This site on an RNA-binding S4 domain-containing protein from an Oscillospiraceae bacterium is rich in lysine and arginine, and much of it lies in loops. These long, charged side chains are comfortable in water, so a binder has to offer them something in exchange for the solvent they give up. The starting design is a helical minibinder of 91 residues. All structures and binding effects here are computational predictions, with no experimental measurement behind them.

Target sequence: MKTNTVTISTEFIRLDAFLKLTGEAPSGGQAKTWIQSGRITVNGEVCFQRGKKLRPGDNVGIGEEKTINVGSE

Starting binder sequence: SRELRRLKIANAILWAAMDIIEEISDANPDKVKTKEFKRLRERAFDIENEIIDLLKEAESDPSKFKRIRELKKELASVQEELFEIIERALN

Backbone model:
């Protein structure tokens, strides 16, 4: 299991934008595929909402291997 | 159910339209990403989020179909406004 923290400078970030920001999704199309296929969790629950607003303190799971915490600058 | 499948397909179409809007706005941020554009985009994603939640609920509660249809119409209208902003900005 790997756990990282990636900071945002805004009040929130959309889930799809966060996946691109972290470099985990190489393209917007890949982020879309991951979200639509149910590979992404937010705070432990599968999330199909690409527009889900993530705020500092939220965590994003990618598959079963990786968790990225949303932090503040 | 057949109606649920049709609503899911309609949602996927609207999702794809939003992808196009996002791609164009990201390629032309100074011209397209006005305050009005950003407000409408936020509304569109809020509607998308609600539709996704309701589609999940509708698997066991068909009373949700009416609300999903209403939101789909609103999302389409918001997307039409977003395309109009893009057209004016890139004219």
């Amino acid at each position: 299991m790997k756990t990282n923290t990636v900071t945002i400078s805004t009040e929130f970030i959309r889930l799809d934008a966060f996946l691109k920001l972290t470099g985990e999704a190489p393209s917007g199309g890949q982020a879309k595929t991951w979200i639509q296929s149910g590979r992404i969790t937010v705070n432990g629950e599968v999330c199909f909402q690409r527009g889900k607003k993530l705020r500092p303190g939220d965590n994003v799971g990618i598959g079963e291997e990786k968790t990225i915490n949303v932090g503040s600058e | 159910s057949r109606e649920l499948r049709r609503l899911k397909i309609a949602n996927a179409i609207l999702w794809a339209a939003m992808d196009i809007i996002e791609e164009i706005s990201d390629a032309n941020p100074d011209k397209v990403k006005t305050k009005e554009f950003k407000r409408l985009r936020e509304r569109a994603f809020d509607i998308e989020n609600e539709i996704i939640d309701l589609l999940k609920e509708a698997e066991s509660d068909p009373s949700k179909f009416k609300r999903i249809r209403e939101l789909k119409k609103e999302l389409a209208s918001v997307q039409e406004e977003l395309f109009e902003i893009i057209e004016r900005a890139l004219n």

The binder meets the target with helices 1 and 2. They face the target's helical residues Asp16, Lys20, Lys32 and Gln36, and its loop residues Phe12, Arg14 and Phe48 through Lys53. Each mutant is made from the best design so far and compared with it, and every replacement is in the binder.

## Mutant 1: N49D and I52D

With N49D and I52D in helix 2, predicted binding is far weaker. Binder Asn49 normally lies against target Gln49 and Gly51 and hydrogen-bonds to the backbone of that loop, while binder Ile52 rests on target Phe48 and Gln49. The mutant has no reliable docked position. Even on a basic target, carboxylates may be costly beside an aromatic ring and loop backbone, though the replacements cannot be judged separately here.

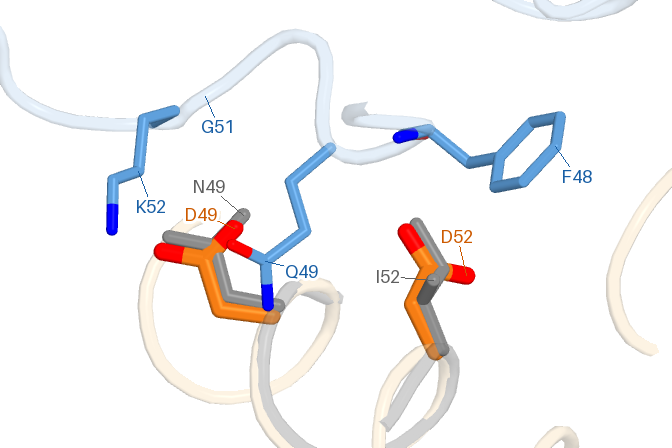
N49D and I52D overlaid on the earlier pose, with old side chains in gray, new ones in orange, and target Phe48, Gln49, Gly51 and Lys52 in blue. Here and below, any dashes link polar atoms that lie close in one sampled model; the description keeps to bonds found in a majority of the models.

## Mutant 2: N49Y and I52W

The pair N49Y and I52W leaves predicted binding about the same, and is not kept. The binder, however, docks differently. Tyr49 hydrogen-bonds to target Asp16 and lies against Asp16, Gly28, Lys32 and Arg50, and binder Trp52 covers target Lys20, Ala25, Ser27, Gly28 and Ala31. The broad rings seem to find enough new surface to offset the original loop contacts.

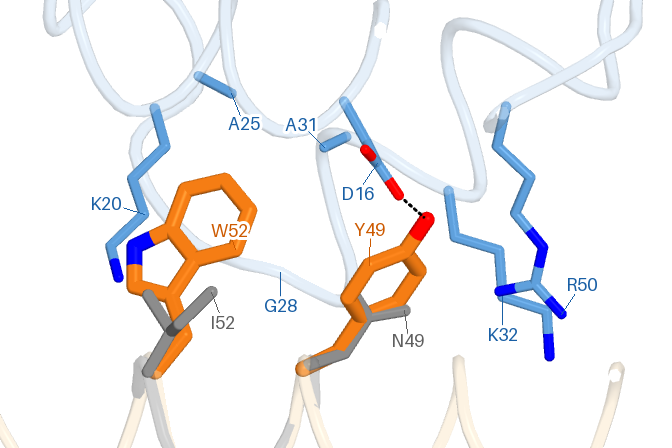
N49Y and I52W with the old binder overlaid on the new pose, near target Asp16, Lys20, Gly28, Lys32 and Arg50.

## Mutant 3: W15E and N49D

Combining W15E with N49D is expected to hurt binding badly. Trp15, in binder helix 1, leans on target Lys32, Gln36 and Arg50, and makes a backbone hydrogen bond with Arg50. With acids here and in place of binder Asn49, no convincing complex emerges. N49D is shared with mutant 1, which casts suspicion on it without isolating it.

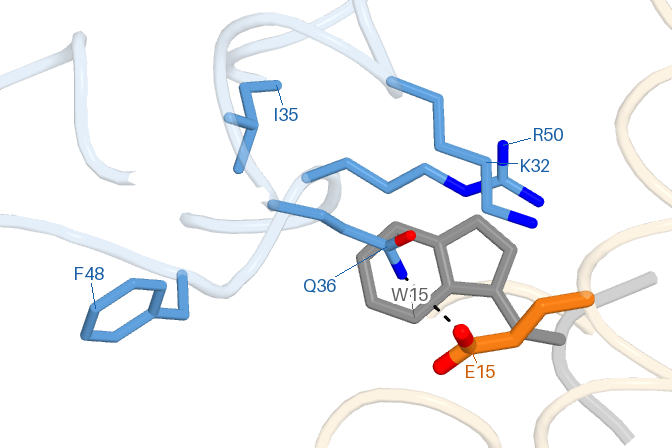
W15E beside target Lys32, Ile35, Gln36, Phe48 and Arg50.

## Mutant 4: D19N and E48L

The mutant carrying D19N and E48L underperforms by a wide margin in silico. Asp19 in binder helix 1 forms salt bridges with target Lys32 and Arg50, and Glu48 in binder helix 2 also pairs with Arg50. Asparagine keeps the shape of aspartate without its charge, and leucine is nonpolar. The docking becomes uncertain, probably because Arg50 is left without these counter-charges.

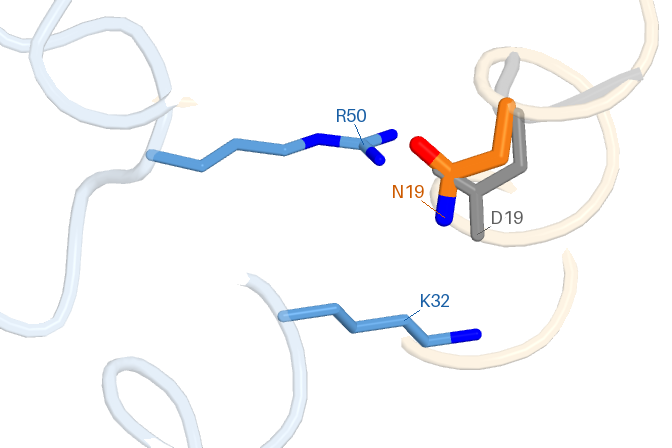
D19N overlaid on the earlier pose, next to target Lys32 and Arg50.

## Mutant 5: N49G

On its own, N49G is predicted to weaken binding. Glycine removes the amide side chain that fits against target Gln49 and Gly51, and the binder no longer settles in a clear position. Lost packing and hydrogen bonding are the likely cause, and glycine's flexibility may also loosen helix 2.

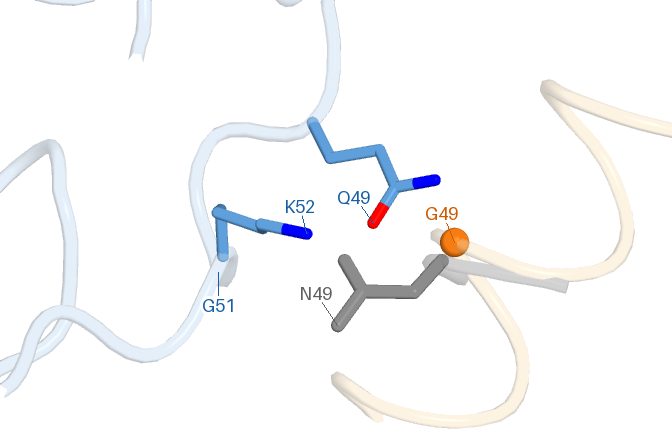
N49G alongside target Gln49, Gly51 and Lys52.

## Mutant 6: N49T

Predicted binding falls sharply with N49T. Threonine is small and polar like asparagine, but it branches close to the backbone and its hydroxyl has less reach than the amide. No dependable pose is found, which suggests that the backbone around target Gly51 needs a particular hydrogen-bond geometry and that polarity alone is not enough.

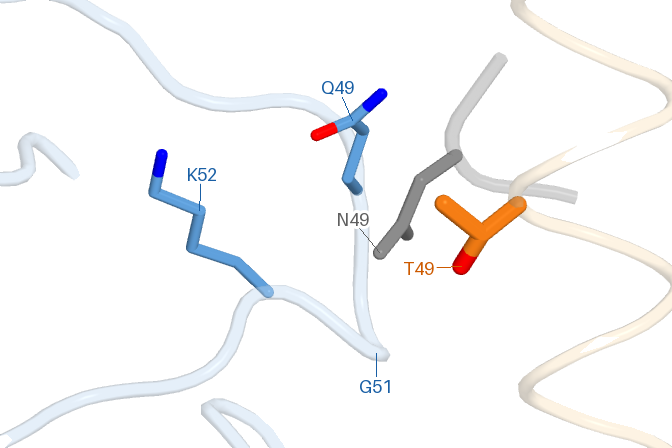
N49T alongside target Gln49, Gly51 and Lys52.

## Mutant 7: F45D and D53E

Together, F45D and D53E are predicted to diminish binding greatly. In binder helix 2, Phe45 lies against target Arg14 and Arg50, and Asp53 hydrogen-bonds to target Gln49. The mutant cannot be placed with confidence. An aromatic ring offers arginines a flat surface that aspartate lacks despite its complementary charge, although the longer reach of binder Glu53 could also be at fault.

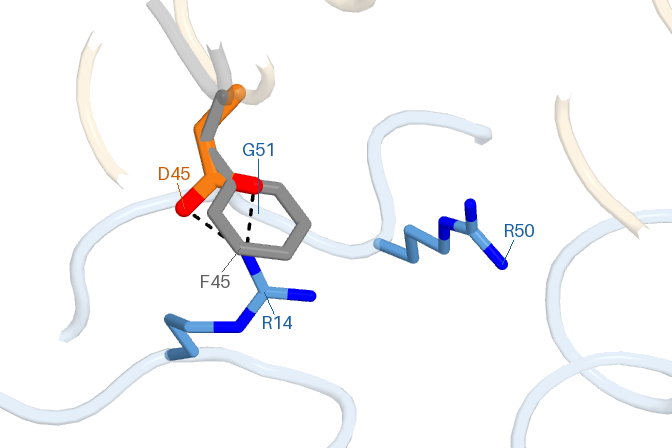
F45D near target Arg14, Arg50 and Gly51.

## Mutant 8: E42W and D53H

The replacements E42W and D53H give much weaker predicted binding. Glu42 in binder helix 2 forms a salt bridge with target Lys53, which tryptophan cannot reproduce. Histidine, meanwhile, changes the size and charge of the binder's partner for target Gln49. The binding mode becomes unclear, and either replacement could be responsible.

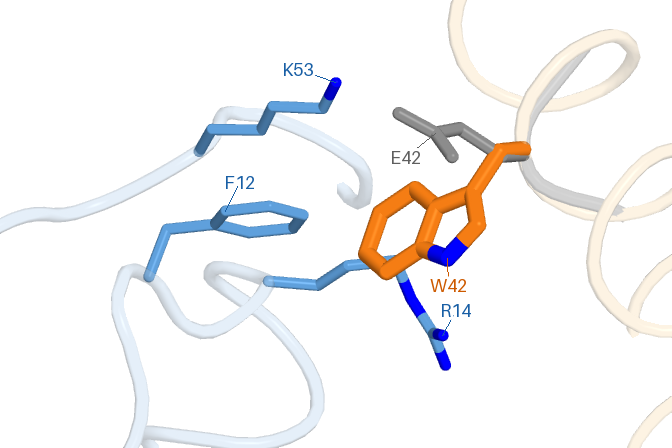
E42W overlaid on the earlier pose, with target Phe12, Arg14 and Lys53.

## Mutant 9: E42R

E42R alone is expected to hurt binding severely. It puts a positive charge where the binder's glutamate pairs with target Lys53, and the modelled complex loses its defined arrangement. Turning an attraction into a repulsion is the simplest explanation.

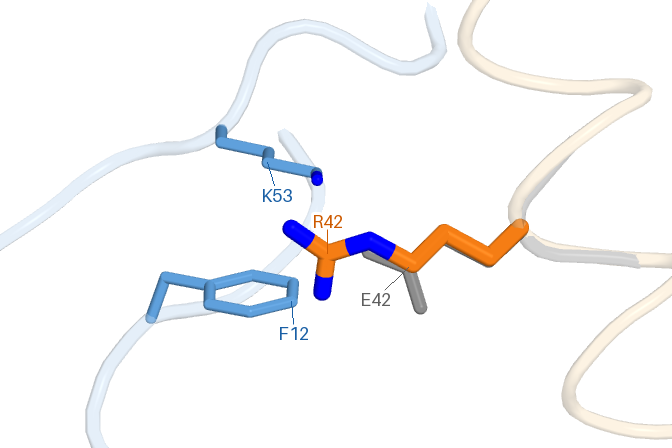
E42R overlaid on the earlier pose, with target Phe12 and Lys53.

## Mutant 10: D19R

In silico, D19R underperforms heavily. The binder's aspartate pairs with target Lys32 and Arg50, so arginine brings both bulk and like charge to an already positive spot. No trustworthy pose results. As in mutant 4, the position appears to need its acid.

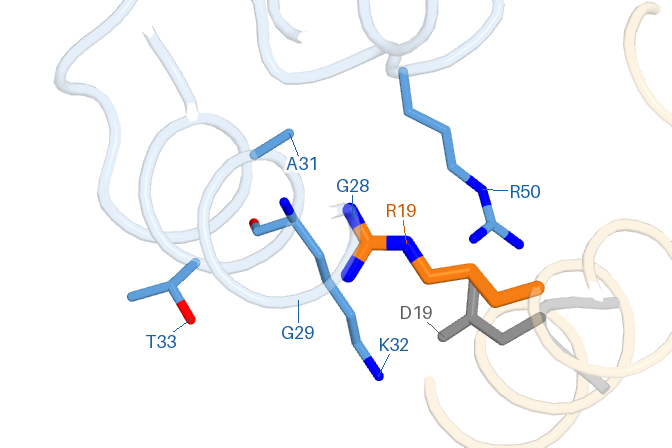
D19R overlaid on the earlier pose, among target Gly28, Gly29, Lys32, Thr33 and Arg50.

## Mutant 11: W15Q and D26E

With W15Q and D26E in helix 1, predicted binding is far stronger, and this becomes the best design so far. Binder Gln15 hydrogen-bonds to target Gln36, which the tryptophan only leans on. Binder Asp26 just grazes target Lys20, and Glu26 has no lasting contact. Elsewhere, binder Glu42 now packs against target Lys53 and binder Phe45 against target Gly51, while binder Met18 eases away from target Arg50.

A slimmer, neutral amide may suit this polar patch and let helix 2 sit closer. The contacts point toward W15Q, but neither replacement is tested alone, and both are carried forward.

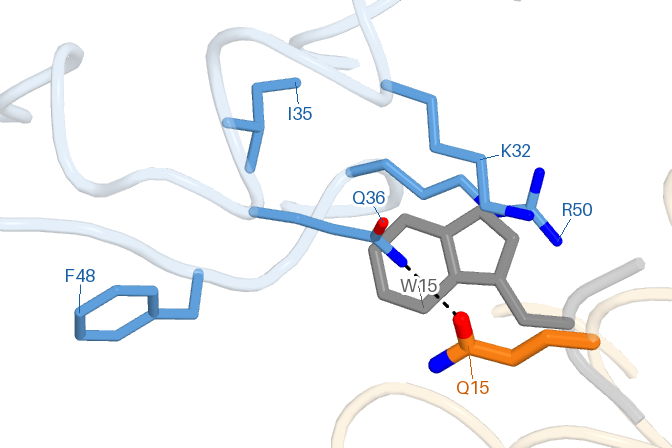
W15Q beside target Lys32, Ile35, Gln36, Phe48 and Arg50.

## Mutant 12: N11F and M18Q

Adding N11F and M18Q to helix 1 makes no real difference to predicted binding, so neither is retained. Binder position 11 has no persistent target contact as asparagine or phenylalanine, and position 18 only brushes target Arg50 as methionine or glutamine. Both seem peripheral. The hydrogen bond from binder Gln15 to target Gln36 also disappears with no evident net cost, so that bond alone may not explain mutant 11.

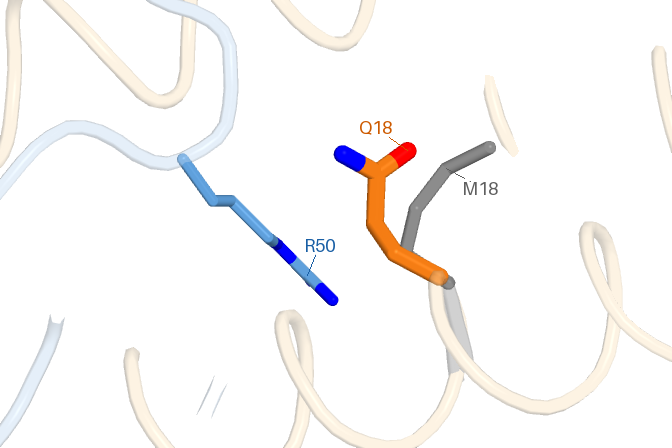
M18Q next to target Arg50.

## Mutant 13: K72F

K72F is predicted to boost binding, and it joins the best design so far. Position 72 is in binder helix 3, and neither lysine nor phenylalanine there makes a steady contact with the target. The contacts therefore do not explain the gain. Less positive charge on the binder, or altered packing within its helical bundle, are possible reasons.

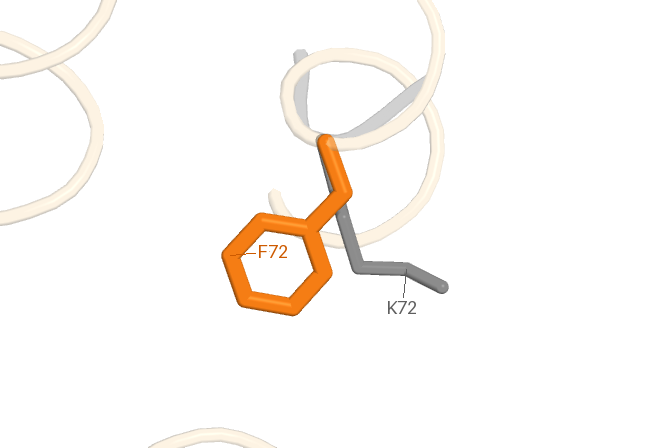
K72F, with no target residue near enough to be drawn.

## Mutant 14: N49L and E50I

The mutant with N49L and E50I strongly underperforms in silico and is set aside. Leucine is close to asparagine in size, but its side chain cannot hydrogen-bond to the target's loop backbone. The binder shifts to another pose, with Leu49 against target Asp16, Ala17, Lys20 and Gly28. Binder Glu50 only skims target Gln49, and Ile50 has no stable contact. Unlike the aromatic pair in mutant 2, these side chains apparently gain too little in their new setting to make up for leaving the loop.

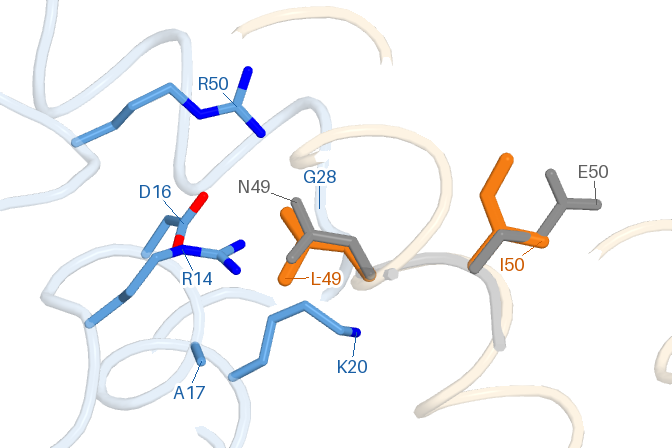
N49L and E50I with the old binder overlaid on the new pose, near target Arg14, Asp16, Ala17, Lys20, Gly28 and Arg50.

## Mutant 15: R41N

R41N is expected to help binding, and it is carried forward in the best design so far. Arg41 in binder helix 2 holds a positive charge close to target Arg14. The shorter, neutral asparagine makes only glancing contact with that residue. No new bond appears, so the benefit most likely comes from relieving repulsion.

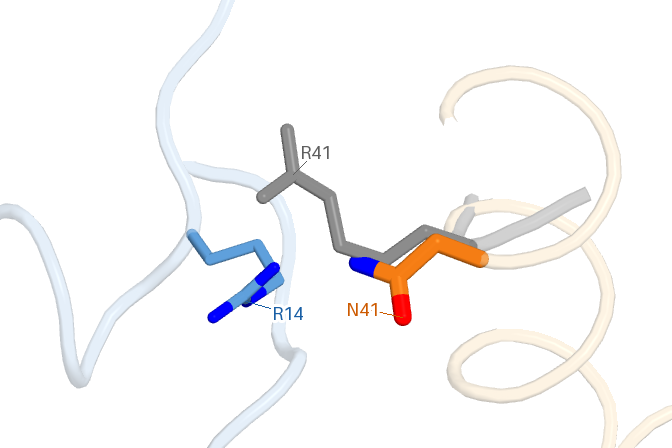
R41N next to target Arg14.

## Mutant 16: E48V

Predicted binding is much weaker with E48V, which is not kept. The salt bridge from binder Glu48 to target Arg50 is lost, and valine makes no sustained contact in its place. Binder Gln15 trades its backbone hydrogen bond with Arg50 for a different hydrogen bond to the same residue. This single replacement suggests that Arg50 needs the glutamate even when binder Asp19 is still present.

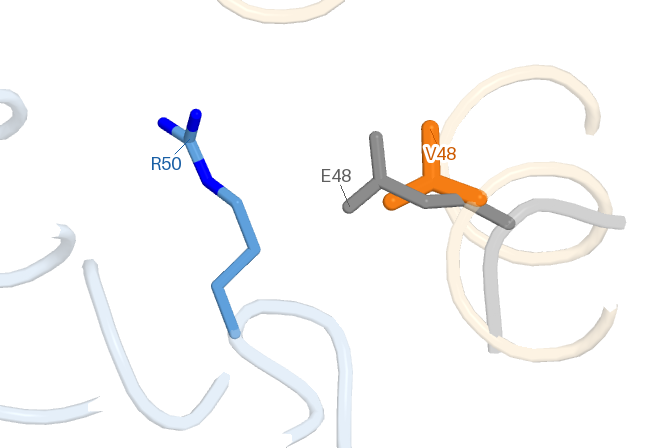
E48V next to target Arg50.

## Mutant 17: E42S

E42S is predicted to weaken binding substantially and is also dropped. Serine is short and uncharged, and it loses both the packing and the salt bridge with target Lys53. The effect spreads: binder Glu48 no longer pairs with target Arg50, and binder Gln15 switches its hydrogen bond with Arg50 as in mutant 16. Since a small neutral residue fares poorly, as do the bulky ones in mutants 8 and 9, the acid itself seems to matter, perhaps by holding the binder in register along the loop.

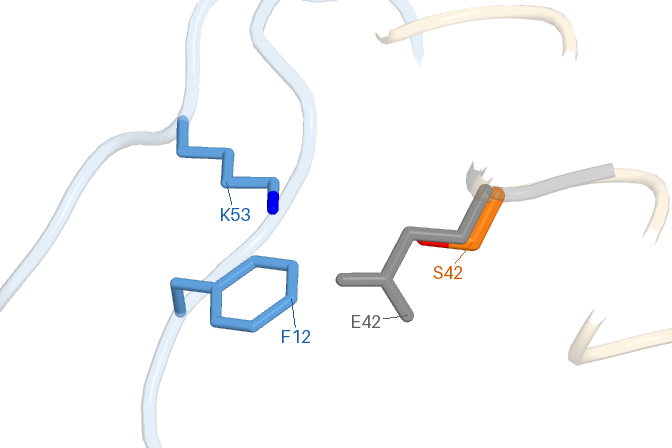
E42S with target Phe12 and Lys53.

## Mutant 18: D19W and E48Y

Introducing D19W and E48Y is expected to hurt binding greatly, and the pair is not adopted. Binder Asp19 packs against target Lys32 and pairs with Lys32 and Arg50, while binder Glu48 also pairs with Arg50. With rings at both positions, no well-defined complex is predicted. Aromatic side chains can stack on cations, but here they evidently do not substitute for the acids, and they may crowd the interface.

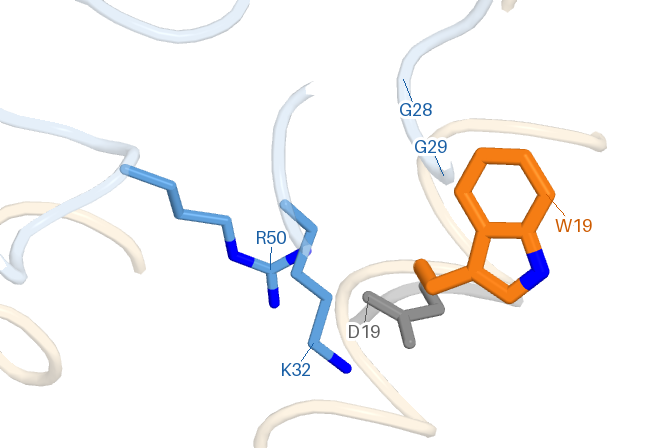
D19W overlaid on the earlier pose, among target Gly28, Gly29, Lys32 and Arg50.

## Mutant 19: E26P

E26P is predicted to diminish binding drastically and is not retained. Binder Glu26 has at most a fleeting contact with target Lys20, too little to explain why the docking becomes unreliable. Proline lacks the backbone NH that a helix uses for hydrogen bonding, so it probably distorts this part of helix 1.

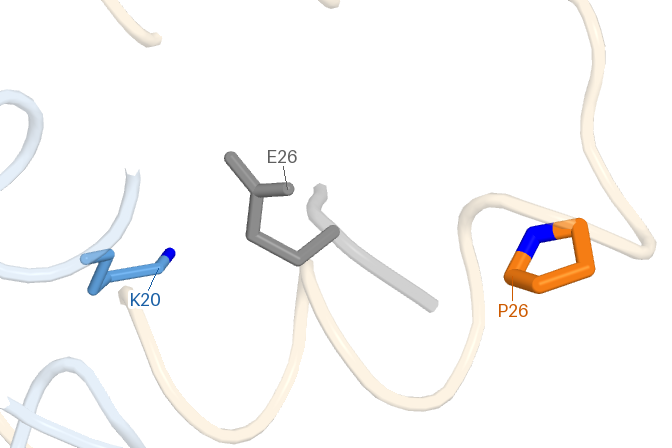
E26P overlaid on the earlier pose, near target Lys20.

## The resulting design

The best design overall is mutant 15, which carries W15Q, D26E, R41N and K72F. Its predicted binding is far stronger than that of the starting design, and its interface is modelled with confidence.

Final binder sequence: SRELRRLKIANAILQAAMDIIEEISEANPDKVKTKEFKRLNERAFDIENEIIDLLKEAESDPSKFKRIRELFKELASVQEELFEIIERALN

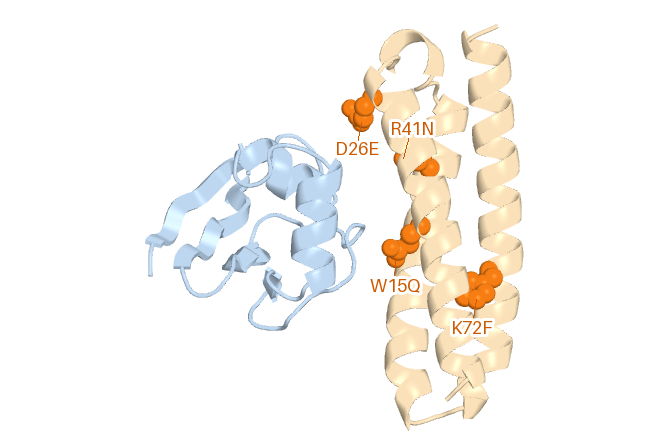
The whole final complex, with the target in pale blue, the binder in pale orange, and side chains that differ from the start as orange spheres.

## What this target wants

The predictions favor acids placed against specific target cations: binder Asp19 against Lys32 and Arg50, Glu48 against Arg50, and Glu42 against Lys53. Every mutant that removes one of these has much weaker predicted binding. Binder Glu22 and Asp46 add salt bridges to target Arg14 and Lys53, respectively, but are not tested.

Along the target's loop, the predictions favor the amide of binder Asn49, which fits against Gln49 and Gly51. Around it, the aromatic Phe45 covers target Arg14, Arg50 and Gly51, the nonpolar Ile52 rests on target Phe48 and Gln49, and Asp53 hydrogen-bonds to target Gln49. These neighbors are changed only in pairs of replacements, so their individual importance is less certain. Neutral amides are also favored at binder position 41, beside target Arg14, and at position 15, beside target Gln36, the latter in combination with Glu26. Phe72 is predicted to help from outside the interface.

The predictions argue against positive residues facing the target's lysines and arginines, and against proline in helix 1 at position 26. They also disfavor adding acids simply because the target is basic: the mutants that put them in place of the binder's packing or loop-binding residues all underperform in silico.